# An antibody Fv against a Solirubrobacter ACT domain

The surface we are looking at is a stretch of beta strand and adjoining loops, with the end of a helix at one side. It offers exposed leucines and valines, backbone groups available for hydrogen bonding, and several acidic side chains. It belongs to an ACT domain-containing protein from Solirubrobacter, and the binder covering it is an antibody Fv.

The target sequence: MLLLPPGVAPSSVTRLSVQVLDQPGVLLRVLGICQRRGARVLAMTYAADRIELAVSADERHLNLLRGRLEGAVDVLGVVAR

The starting heavy and light variable domains: VH: QVQLVQSGAEVKKPGSSVKVSCKASGGPIIYLDISWVRQAPGQGLEWMGWIITSSGKTNYAQKFQGRVIITADESSNTAYMELNSLKSEDTAVYYCAKTGIVTTGYSPGGLVTLIYIWGQGTMVTVSS VL: DIVLTQTPLSLPVSLGDQASISCRSSQSLLNSDGITFLHWYLQKPGQSPKLLIYKVSKRLSGVPDRFSGSGSGTDFTLKISRVEAEDLGVYFCSQGTDANRVTFGAGTKLELK

Folding the sequences together gives this model.
């Protein structure tokens, strides 16, 4: 169960599964992209070659975020859940 | 970072079987997908199959269907490849490798893959 | 199965040369999502293969920028702008566009003249 901060509507939360190459710096790169694209990271799990994210952003920003993540160094793909 | 350490070299007679181990360190194997690839001396690379360790689902190259069994054991953090009915042509270095198996968001049922971090290899020699 | 044909099979060079290696696929590697899983590996003598380039043109972190990959559809190229001694070995292309049928090229040996 994800506890939401004040001002975050449940409908604005999207779960992203980011498939990665487990190389030094990939976690910070993924999180940095989220920050620069204005997505609030509410929860994150990094295990092996996956970064599971719960992010708050509107649909316009989510589409741009997915594109940037998919193009990032050491990222294989991004799937919304 | 996860590392894959394989079992030692083996010498086998034709008609026998070999089971090569691939131990993961630096993380639980249930988070890894593992491919097996072999390389005959002086030759190129040949993909044998993969396992999705979390579900146990496997997929084998057609050439090895019926002869290869790929498994994983969570308690020992180890993947295995067993090759049966060995022939001299099976003499090769056998690699396990950490593999990204990815479903794209736009292609249901379509899987794409990248073989990425390789174990050190296990030489298997089949001779009479 | 998708056949990958590499040319040349042997590429003798002097250090500092530009090198170019071709990989041709028997069918298009562009999937329905517009993504191509064509990869390049280097295997040095006595070592396991190491990933250099994935998804046609993306360099794995830590791979020098003198390596570049390009291509689309059926024709792909790996280029090395200035060959260094550490670049010698056998280069393989591989495709994982169909994860159920991974294939490799036969390899290109980059070696000193």
């Amino acid at each position: 169960m994800l506890l939401l901060p004040p001002g975050v509507a449940p409908s604005s939360v999207t779960r992203l599964s980011v498939q990665v190459l487990d190389q030094p710096g990939v976690l910070l790169r993924v999180l940095g992209i989220c920050q620069r694209r204005g997505a609030r990271v509410l929860a994150m799990t990094y295990a092996a070659d996956r970064i599971e994210l719960a992010v708050s952003a509107d649909e316009r920003h989510l589409n741009l975020l997915r594109g940037r993540l998919e193009g990032a160094v050491d990222v294989l793909g991004v799937v919304a859940r | 970072q996860v590392q894959l350490v394989q079992s030692g070299a083996e010498v086998k007679k034709p008609g026998s079987s070999v089971k090569v181990s691939c131990k993961a360190s630096g993380g639980p194997i249930i988070y890894l997908d593992i491919s097996w690839v072999r390389q005959a001396p002086g030759q190129g690379l040949e993909w044998m199959g993969w396992i999705i360790t979390s579900s146990g689902k496997t997929n084998y190259a057609q050439k090895f269907q019926g002869r290869v069994i790929i498994t994983a054991d969570e308690s020992s953090n180890t993947a295995y490849m067993e090759l049966n009915s060995l022939k001299s042509e099976d003499t090769a270095v056998y690699y396990c490798a950490k593999t990204g198996i990815v479903t794209t968001g736009y292609s249901p049922g379509g899987l794409v893959t990248l073989i990425y971090i390789w174990g050190q290899g296990t030489m298997v020699t089949v001779s009479s | 199965d998708i056949v990958l044909t590499q040319t040349p099979l042997s590429l003798p060079v002097s250090l500092g040369d530009q090198a170019s290696i071709s990989c041709r696929s028997s069918q298009s590697l562009l999937n329905s999502d517009g993504i191509t899983f064509l990869h390049w590996y280097l295997q040095k003598p006595g070592q396991s293969p190491k990933l250099l380039i994935y998804k046609v043109s993306k360099r794995l972190s830590g791979v020098p920028d003198r390596f570049s990959g390009s291509g689309s559809g059926t024709d792909f190229t790996l280029k090395i702008s200035r060959v260094e001694a550490e670049d010698l070995g056998v280069y393989f292309c591989s495709q994982g566009t169909d994860a159920n049928r991974v294939t490799f090229g036969a390899g290109t040996k980059l070696e000193l003249k």

Every complex here is a model, and every binding outcome is a prediction, with nothing measured. Binder residues are labelled heavy or light and numbered sequentially along each chain, without an antibody numbering scheme. All other residues are the target's.

At the outset, heavy CDR-H3 lies across target Gln19, Leu21 and Leu76, while light CDR-L2 follows the segment from Gly71 to Leu76. We compare each mutant with the parent sequence, meaning the best design so far.

## Around target Leu21 and Leu76

We begin with heavy Tyr116Thr, and computed binding goes down. In the parent, this CDR-H3 tyrosine rests against target Leu21 and hydrogen bonds to Gln23 and the backbone of Asp22. Threonine is probably too short to do the same, and this parent may depend on those contacts. The mutant has no reliable placement on the target, and we leave it aside.

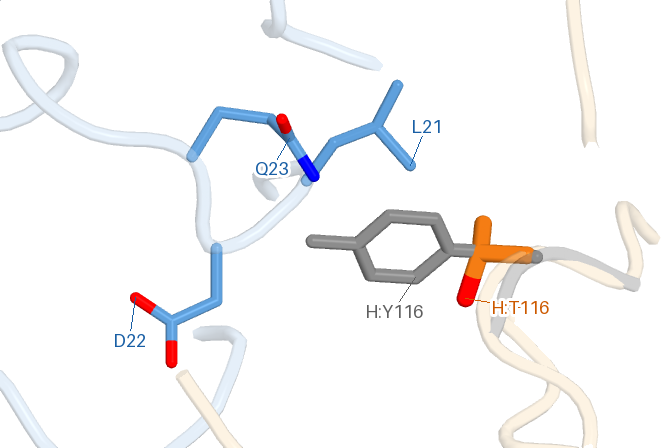
Heavy Tyr116Thr, laid onto the parent's pose near target Leu21, Asp22 and Gln23, with the old side chain gray, the new one orange and target residues blue. Dashes in these pictures mark polar contacts in a single prediction; the text follows the consensus of the predictions, so the two can differ.

Combining heavy Thr99Arg with light Tyr54Asp and Arg59Ser gives a predicted loss, and the model cannot settle on a complex. Heavy Thr99 only grazes target Asp49, and light Arg59 has no lasting contact. Light Tyr54, a framework residue, covers Leu21 and hydrogen bonds to the Asp74 backbone. Replacing its ring with a negative charge near Asp74 is the likeliest problem, though the three mutations are not separated.

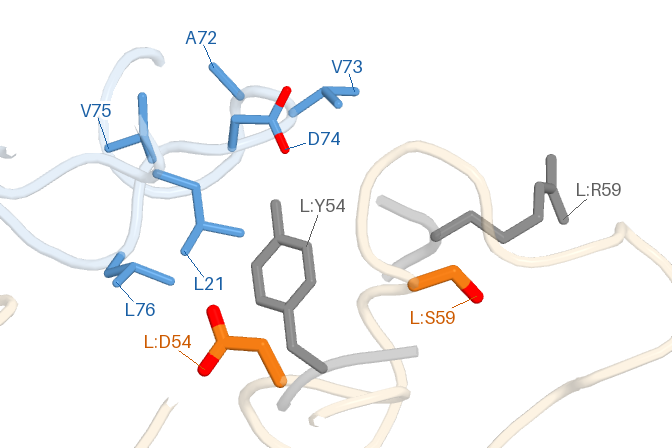
Light Tyr54Asp and Arg59Ser, with target Leu21 and the stretch from Ala72 to Leu76.

With heavy Gly100His, computed binding goes up sharply. The CDR-H3 glycine hardly reaches target Leu76, whereas histidine fits against Leu21, Asp49 and Leu76. A flat ring with polar nitrogens plausibly suits this space between hydrocarbon and a carboxylate. Heavy Thr103 also gains a backbone hydrogen bond to Gln19. Some packing is given up: heavy Lys98 against Asp49, and heavy Leu114 and light Leu60 against Leu21. This mutant becomes the parent sequence.

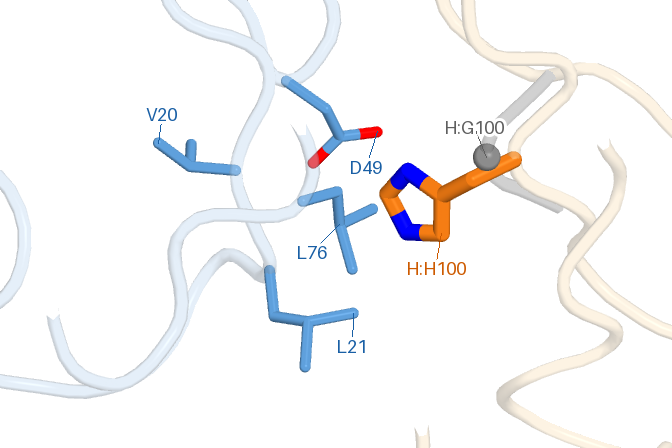
Heavy Gly100His among target Val20, Leu21, Asp49 and Leu76.

## CDR-H3 along the target's strands

Heavy Thr103Glu leaves computed binding about where it was. Glutamate keeps threonine's backbone hydrogen bond to target Gln19 and its contact with Val79, and adds a salt bridge to Arg81. Meanwhile, light Leu60 loses touch with Gln23, and light Ser61 loses its hydrogen bond to Asp74. These changes may cancel, and exposed salt bridges are often worth little. We keep threonine.

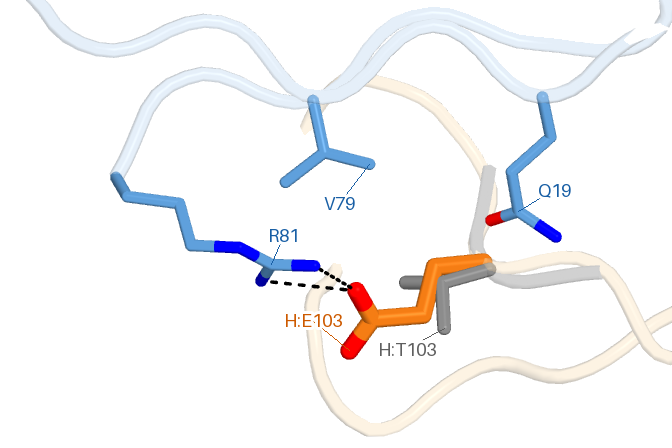
Heavy Thr103Glu beside target Gln19, Val79 and Arg81.

Heavy His100Lys and Leu114Met, together with light Leu60Ser, are predicted to destabilize the complex severely. No dependable pose emerges. All three original residues touch the target: heavy His100 at Leu21, Asp49 and Leu76, heavy Leu114 at Leu76, and light Leu60 at Gln23. Lysine might pair with Asp49, but it would be a poor substitute for a ring between leucines. We cannot say which mutation costs most.

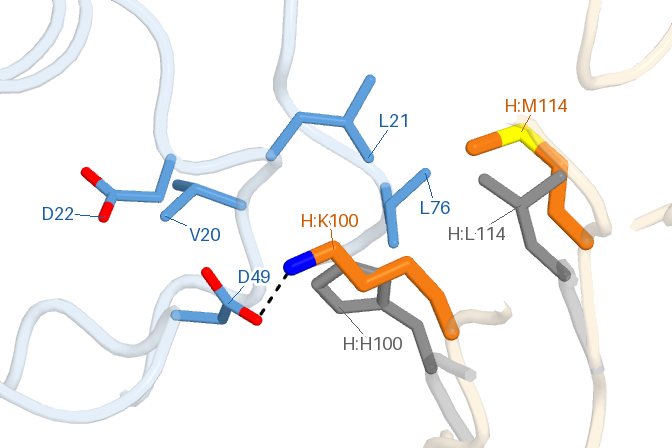
Heavy His100Lys and Leu114Met near target Leu21, Asp49 and Leu76.

The mutant carrying heavy Gly105Phe with light Lys55Val and Leu60Met is expected to be a much weaker binder, and its position on the target is uncertain. In the parent, light Lys55 forms a salt bridge with target Glu70, lies against Leu76 and hydrogen bonds to that residue's backbone. Valine can supply neither polar interaction. The bulky ring at heavy 105, where glycine just brushes Val78 and Val79, could contribute too, as could altering the light Leu60 contact with Gln23.

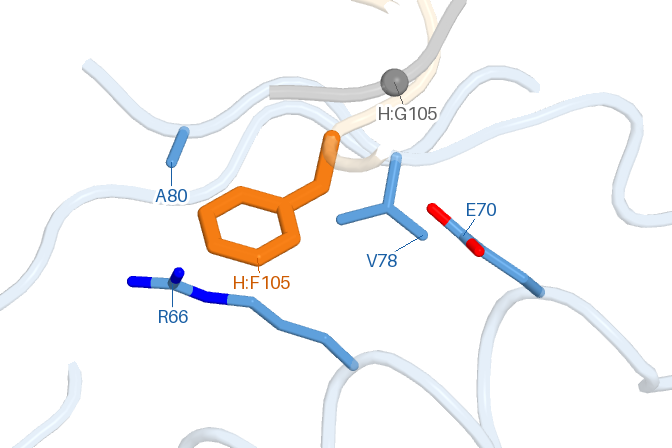
Heavy Gly105Phe near target Arg66, Glu70, Val78 and Ala80.

Heavy Gly105Met, on its own, brings neither a predicted gain nor a loss. Methionine reaches target Arg66 and Val78, which glycine cannot cover. Heavy Ile101 picks up a backbone hydrogen bond to Gln19, while light Leu60 leaves Gln23. So there is room for a flexible side chain here, but filling it earns no evident reward, and glycine stays.

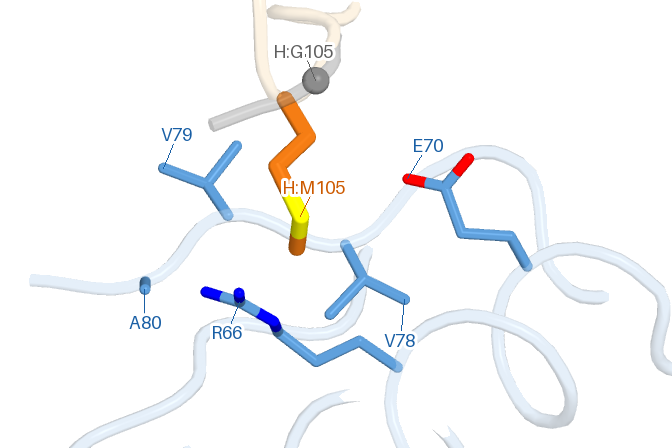
Heavy Gly105Met with target Arg66, Val78 and their neighbors.

For heavy Thr99Met, Thr103Glu and Tyr106Ser together, computed binding holds steady. Heavy 99 makes no persistent contact as either residue. Glutamate at heavy 103 still touches target Val79 but lacks the backbone bond to Gln19, and serine gives up the tyrosine's faint contacts with Arg66 and Ala80. These positions seem forgiving, and the parent is unchanged.

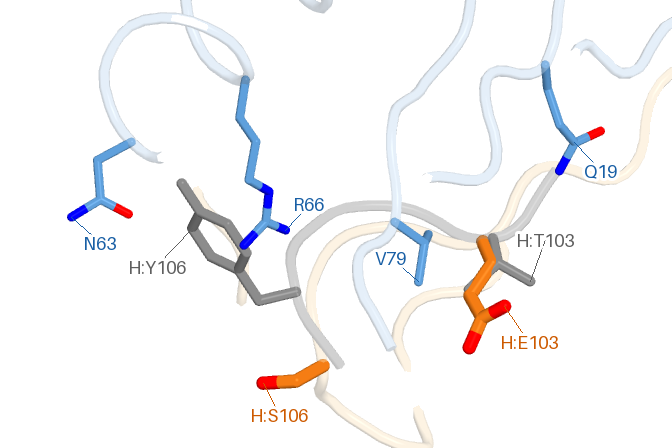
Heavy Thr103Glu and Tyr106Ser with target Gln19, Asn63, Arg66 and Val79.

## The leucine patch and the acidic loop

Pairing heavy Leu114Val with light Tyr54Ser produces a large predicted loss, with no convincing docked arrangement. In the parent, both residues press on target Leu76, and the tyrosine also covers Leu21 and bonds to the Asp74 backbone. Both replacements are shorter, so together they probably uncover the hydrophobic patch, although their separate shares are unknown.

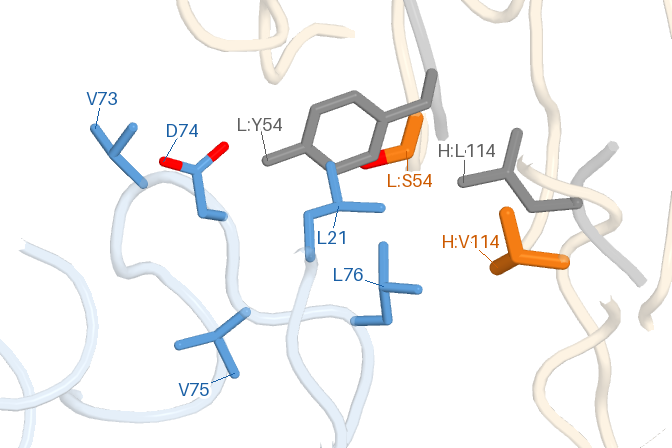
Light Tyr54Ser and heavy Leu114Val facing target Leu21, Asp74 and Leu76.

Now take heavy Lys98Phe: computed binding goes down steeply. This lysine, at the base of CDR-H3, pairs with target Asp22 in the starting design and with Asp49 in the current parent. Phenylalanine removes the charge and puts a bulky nonpolar ring by those carboxylates, and the model no longer finds a trustworthy pose. As a single mutation, this is good evidence that the site favors lysine, probably for its charge.

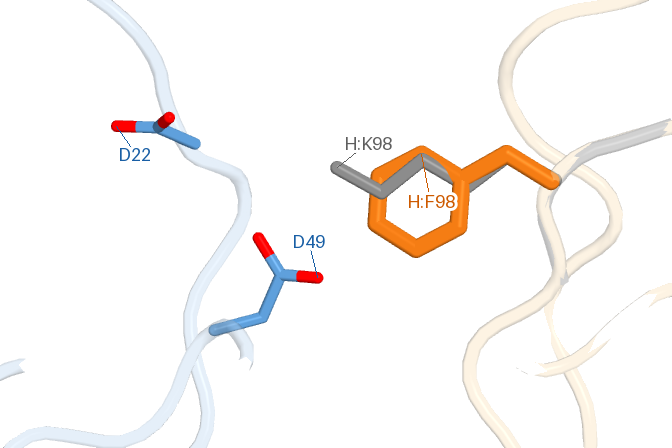
Heavy Lys98Phe, laid onto the parent's pose, near target Asp22 and Asp49.

## The rim of the interface

Heavy Tyr31Leu plus Tyr106Arg is predicted to leave the complex about as stable as before. Leucine in CDR-H1 sits on target Ala48 just as tyrosine does, suggesting that a ring is unnecessary there. Arginine at heavy 106 brings a like charge close to Arg66, and heavy Thr103 loses its backbone bond to Gln19, yet no net penalty appears. Neither mutation is retained.

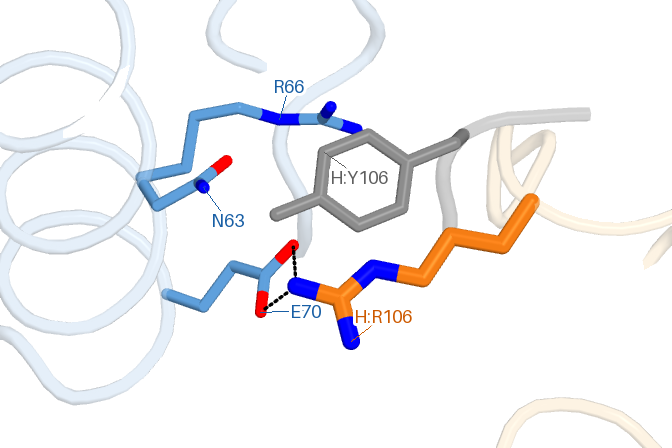
Heavy Tyr106Arg near target Asn63, Arg66 and Glu70.

Light Phe37Leu is expected to make a weaker binder. The CDR-L1 phenylalanine only skims target Leu76, and leucine makes no consistent contact. Heavy Val102 also loses its packing against Leu76, so the ring may help by holding CDR-H3 in place. A residue with little direct contact can still matter.

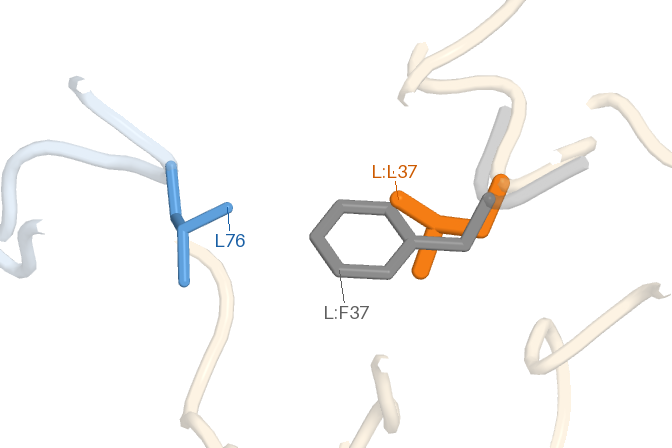
Light Phe37Leu next to target Leu76.

When heavy Thr103Glu and Gly105Glu are joined by light Lys58Asn, computed binding hardly moves. The glutamates form salt bridges with target Arg81 and Arg66, respectively, and the second also bonds to the Ala80 backbone. But asparagine gives up the lysine's contact with Gly71 and its hydrogen bonds to the Glu70 and Ala72 backbones. Light Leu60 and Ser61 also let go of Gln23 and Asp74. Gains on one side may pay for losses on the other, and the parent stands.

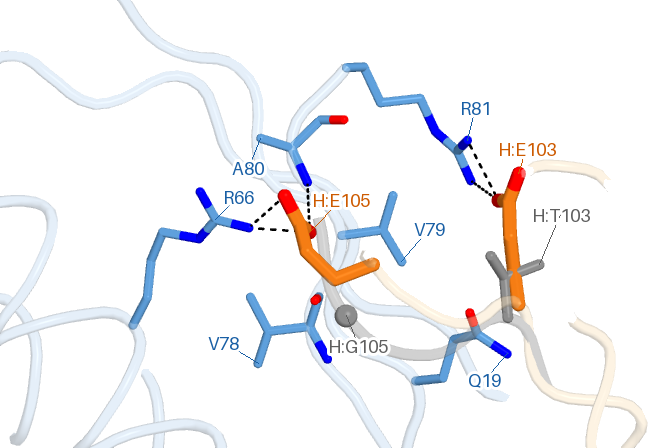
Heavy Thr103Glu and Gly105Glu with target Gln19, Arg66, Ala80 and Arg81.

Light Tyr54Glu with Lys58Leu is predicted to destabilize the complex greatly, leaving its geometry unresolved. Glutamate puts a charge where tyrosine covers target Leu21 and Leu76, close to Asp74. Leucine's side chain cannot donate the lysine's hydrogen bonds at the helix end. Because the previous mutant tolerates losing light Lys58, suspicion falls mainly on the tyrosine, though neither mutation is tested alone.

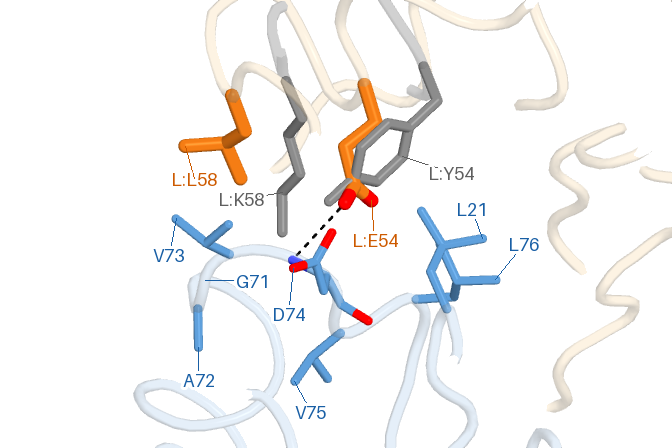
Light Tyr54Glu and Lys58Leu with target Leu21 and the segment from Gly71 to Leu76.

## Near target Gln19 and Gln23

Heavy Thr103Gln combined with Tyr116Thr gives a predicted gain. Glutamine preserves the backbone bond to target Gln19 and the contact with Val79, and heavy Ile101 adds its own backbone bond to Gln19. Threonine at heavy 116 scarcely touches Leu21 and drops the hydrogen bond to Gln23. Light Leu60 and Ser61 also withdraw from Gln23, and heavy Gln1 from Asp22.

Recall that heavy Tyr116Thr alone is a predicted loss in the starting design. Perhaps heavy His100, now covering Leu21, makes the tyrosine dispensable. The contacts do not fully explain the gain or assign it to either mutation, and both enter the parent sequence.

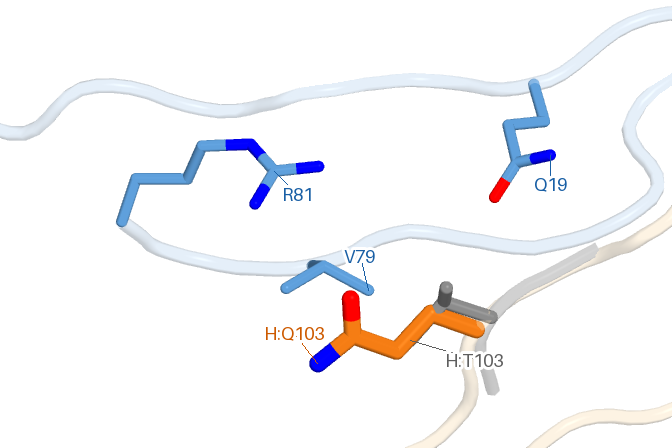
Heavy Thr103Gln alongside target Gln19, Val79 and Arg81.

Heavy Ile115Met makes no appreciable difference to computed binding. Neither side chain holds a contact with the target. Light Ile35 and Lys55 gain packing and a salt bridge, respectively, with target Glu70, but with no net benefit, so isoleucine remains.

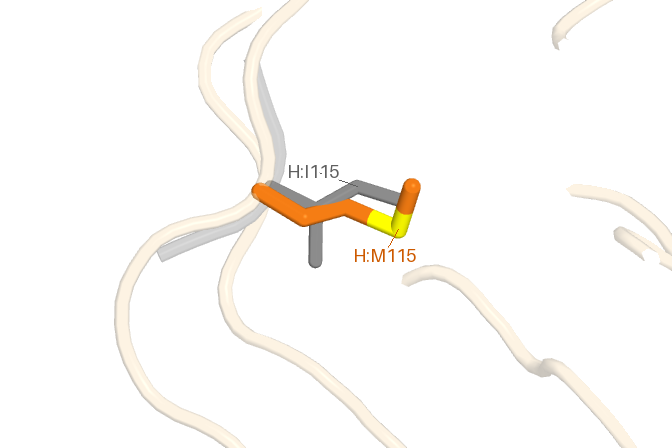
Heavy Ile115Met, with no target residue close enough to be drawn.

With heavy Tyr106Pro, light Leu60Phe and light Thr97His, we get what is expected to be a stronger binder. Phenylalanine lies against target Leu21, which the leucine only brushes, and neighboring light Ser61 now touches and hydrogen bonds to Gln23. Proline drops the tyrosine's marginal contact with Arg66, and light 97 stays off the target. Better coverage of Leu21 is the simplest explanation, but proline could also help by stiffening CDR-H3. All three go into the parent sequence.

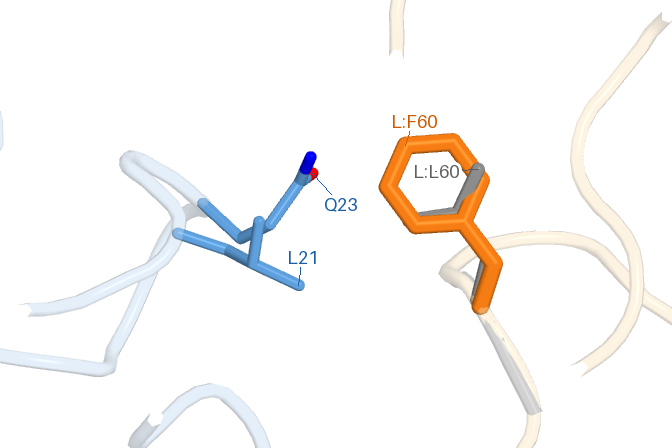
Light Leu60Phe beside target Leu21 and Gln23.

For heavy Asp33Asn with Ile101Leu, computed binding goes down. Heavy 33 has no regular target contact before or after, and heavy 101 keeps its backbone bond to target Gln19, but heavy Gln103 loses its own. A shift in the loop's shape could be responsible, and we cannot tell which mutation would cause it. Both are left out.

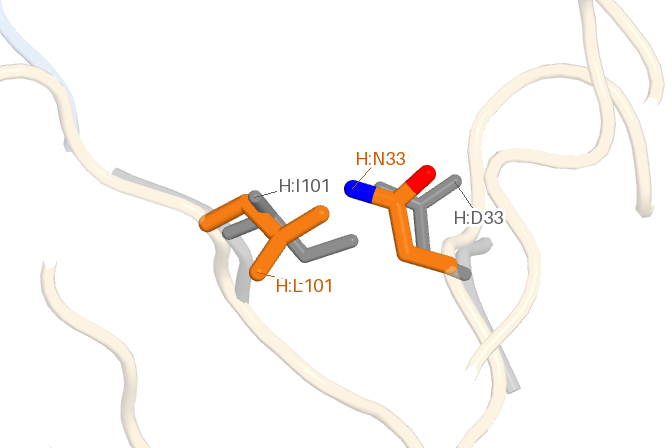
Heavy Ile101Leu and Asp33Asn, with no target residue close enough to be drawn.

## What this surface asks of a binder

The best design carries heavy Gly100His, Thr103Gln, Tyr106Pro and Tyr116Thr, with light Leu60Phe and Thr97His. It is expected to be a much stronger binder than the starting design, although confidence in its modelled interface is moderate.

Its sequence: VH: QVQLVQSGAEVKKPGSSVKVSCKASGGPIIYLDISWVRQAPGQGLEWMGWIITSSGKTNYAQKFQGRVIITADESSNTAYMELNSLKSEDTAVYYCAKTHIVQTGPSPGGLVTLITIWGQGTMVTVSS VL: DIVLTQTPLSLPVSLGDQASISCRSSQSLLNSDGITFLHWYLQKPGQSPKLLIYKVSKRFSGVPDRFSGSGSGTDFTLKISRVEAEDLGVYFCSQGHDANRVTFGAGTKLELK

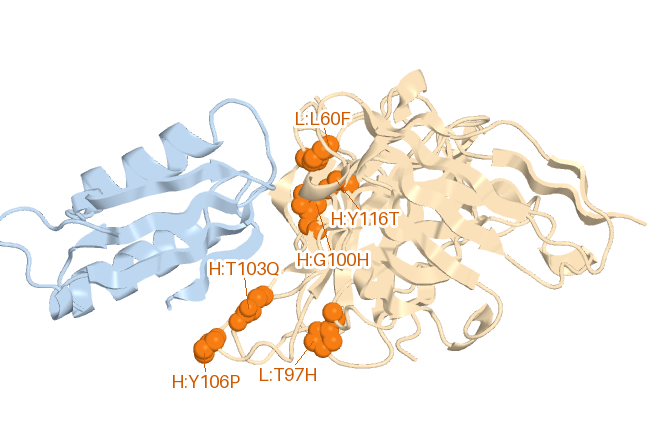
The whole final complex, with the target pale blue, the binder pale orange and side chains that differ from the start as orange spheres.

Above all, the predictions favor covering target Leu21 and Leu76 with rings and substantial hydrophobic side chains. Heavy His100, the one gain isolated to a single mutation, spans both, as does light Tyr54. Heavy Val102 and Leu114 and light Phe37 close around Leu76, while light Phe60 meets Leu21.

Around that patch, they favor a positive charge at heavy 98 for target Asp49, and a CDR-H3 shape that lets the backbone of heavy 101 and 103 bond to Gln19. Light Lys55 and Lys58 supply hydrogen bond donors to the target backbone between Glu70 and Leu76, though the latter appears more replaceable. Heavy 105 and 106 accept varied side chains, and added salt bridges to Arg66 or Arg81 bring no predicted net gain.

The predictions argue against putting a nonpolar ring at heavy 98 or shrinking light Phe37. With the caution that the evidence comes from combined mutations, they also disfavor shortening heavy Leu114, replacing heavy His100 or light Lys55, and putting a small or acidic residue in place of light Tyr54.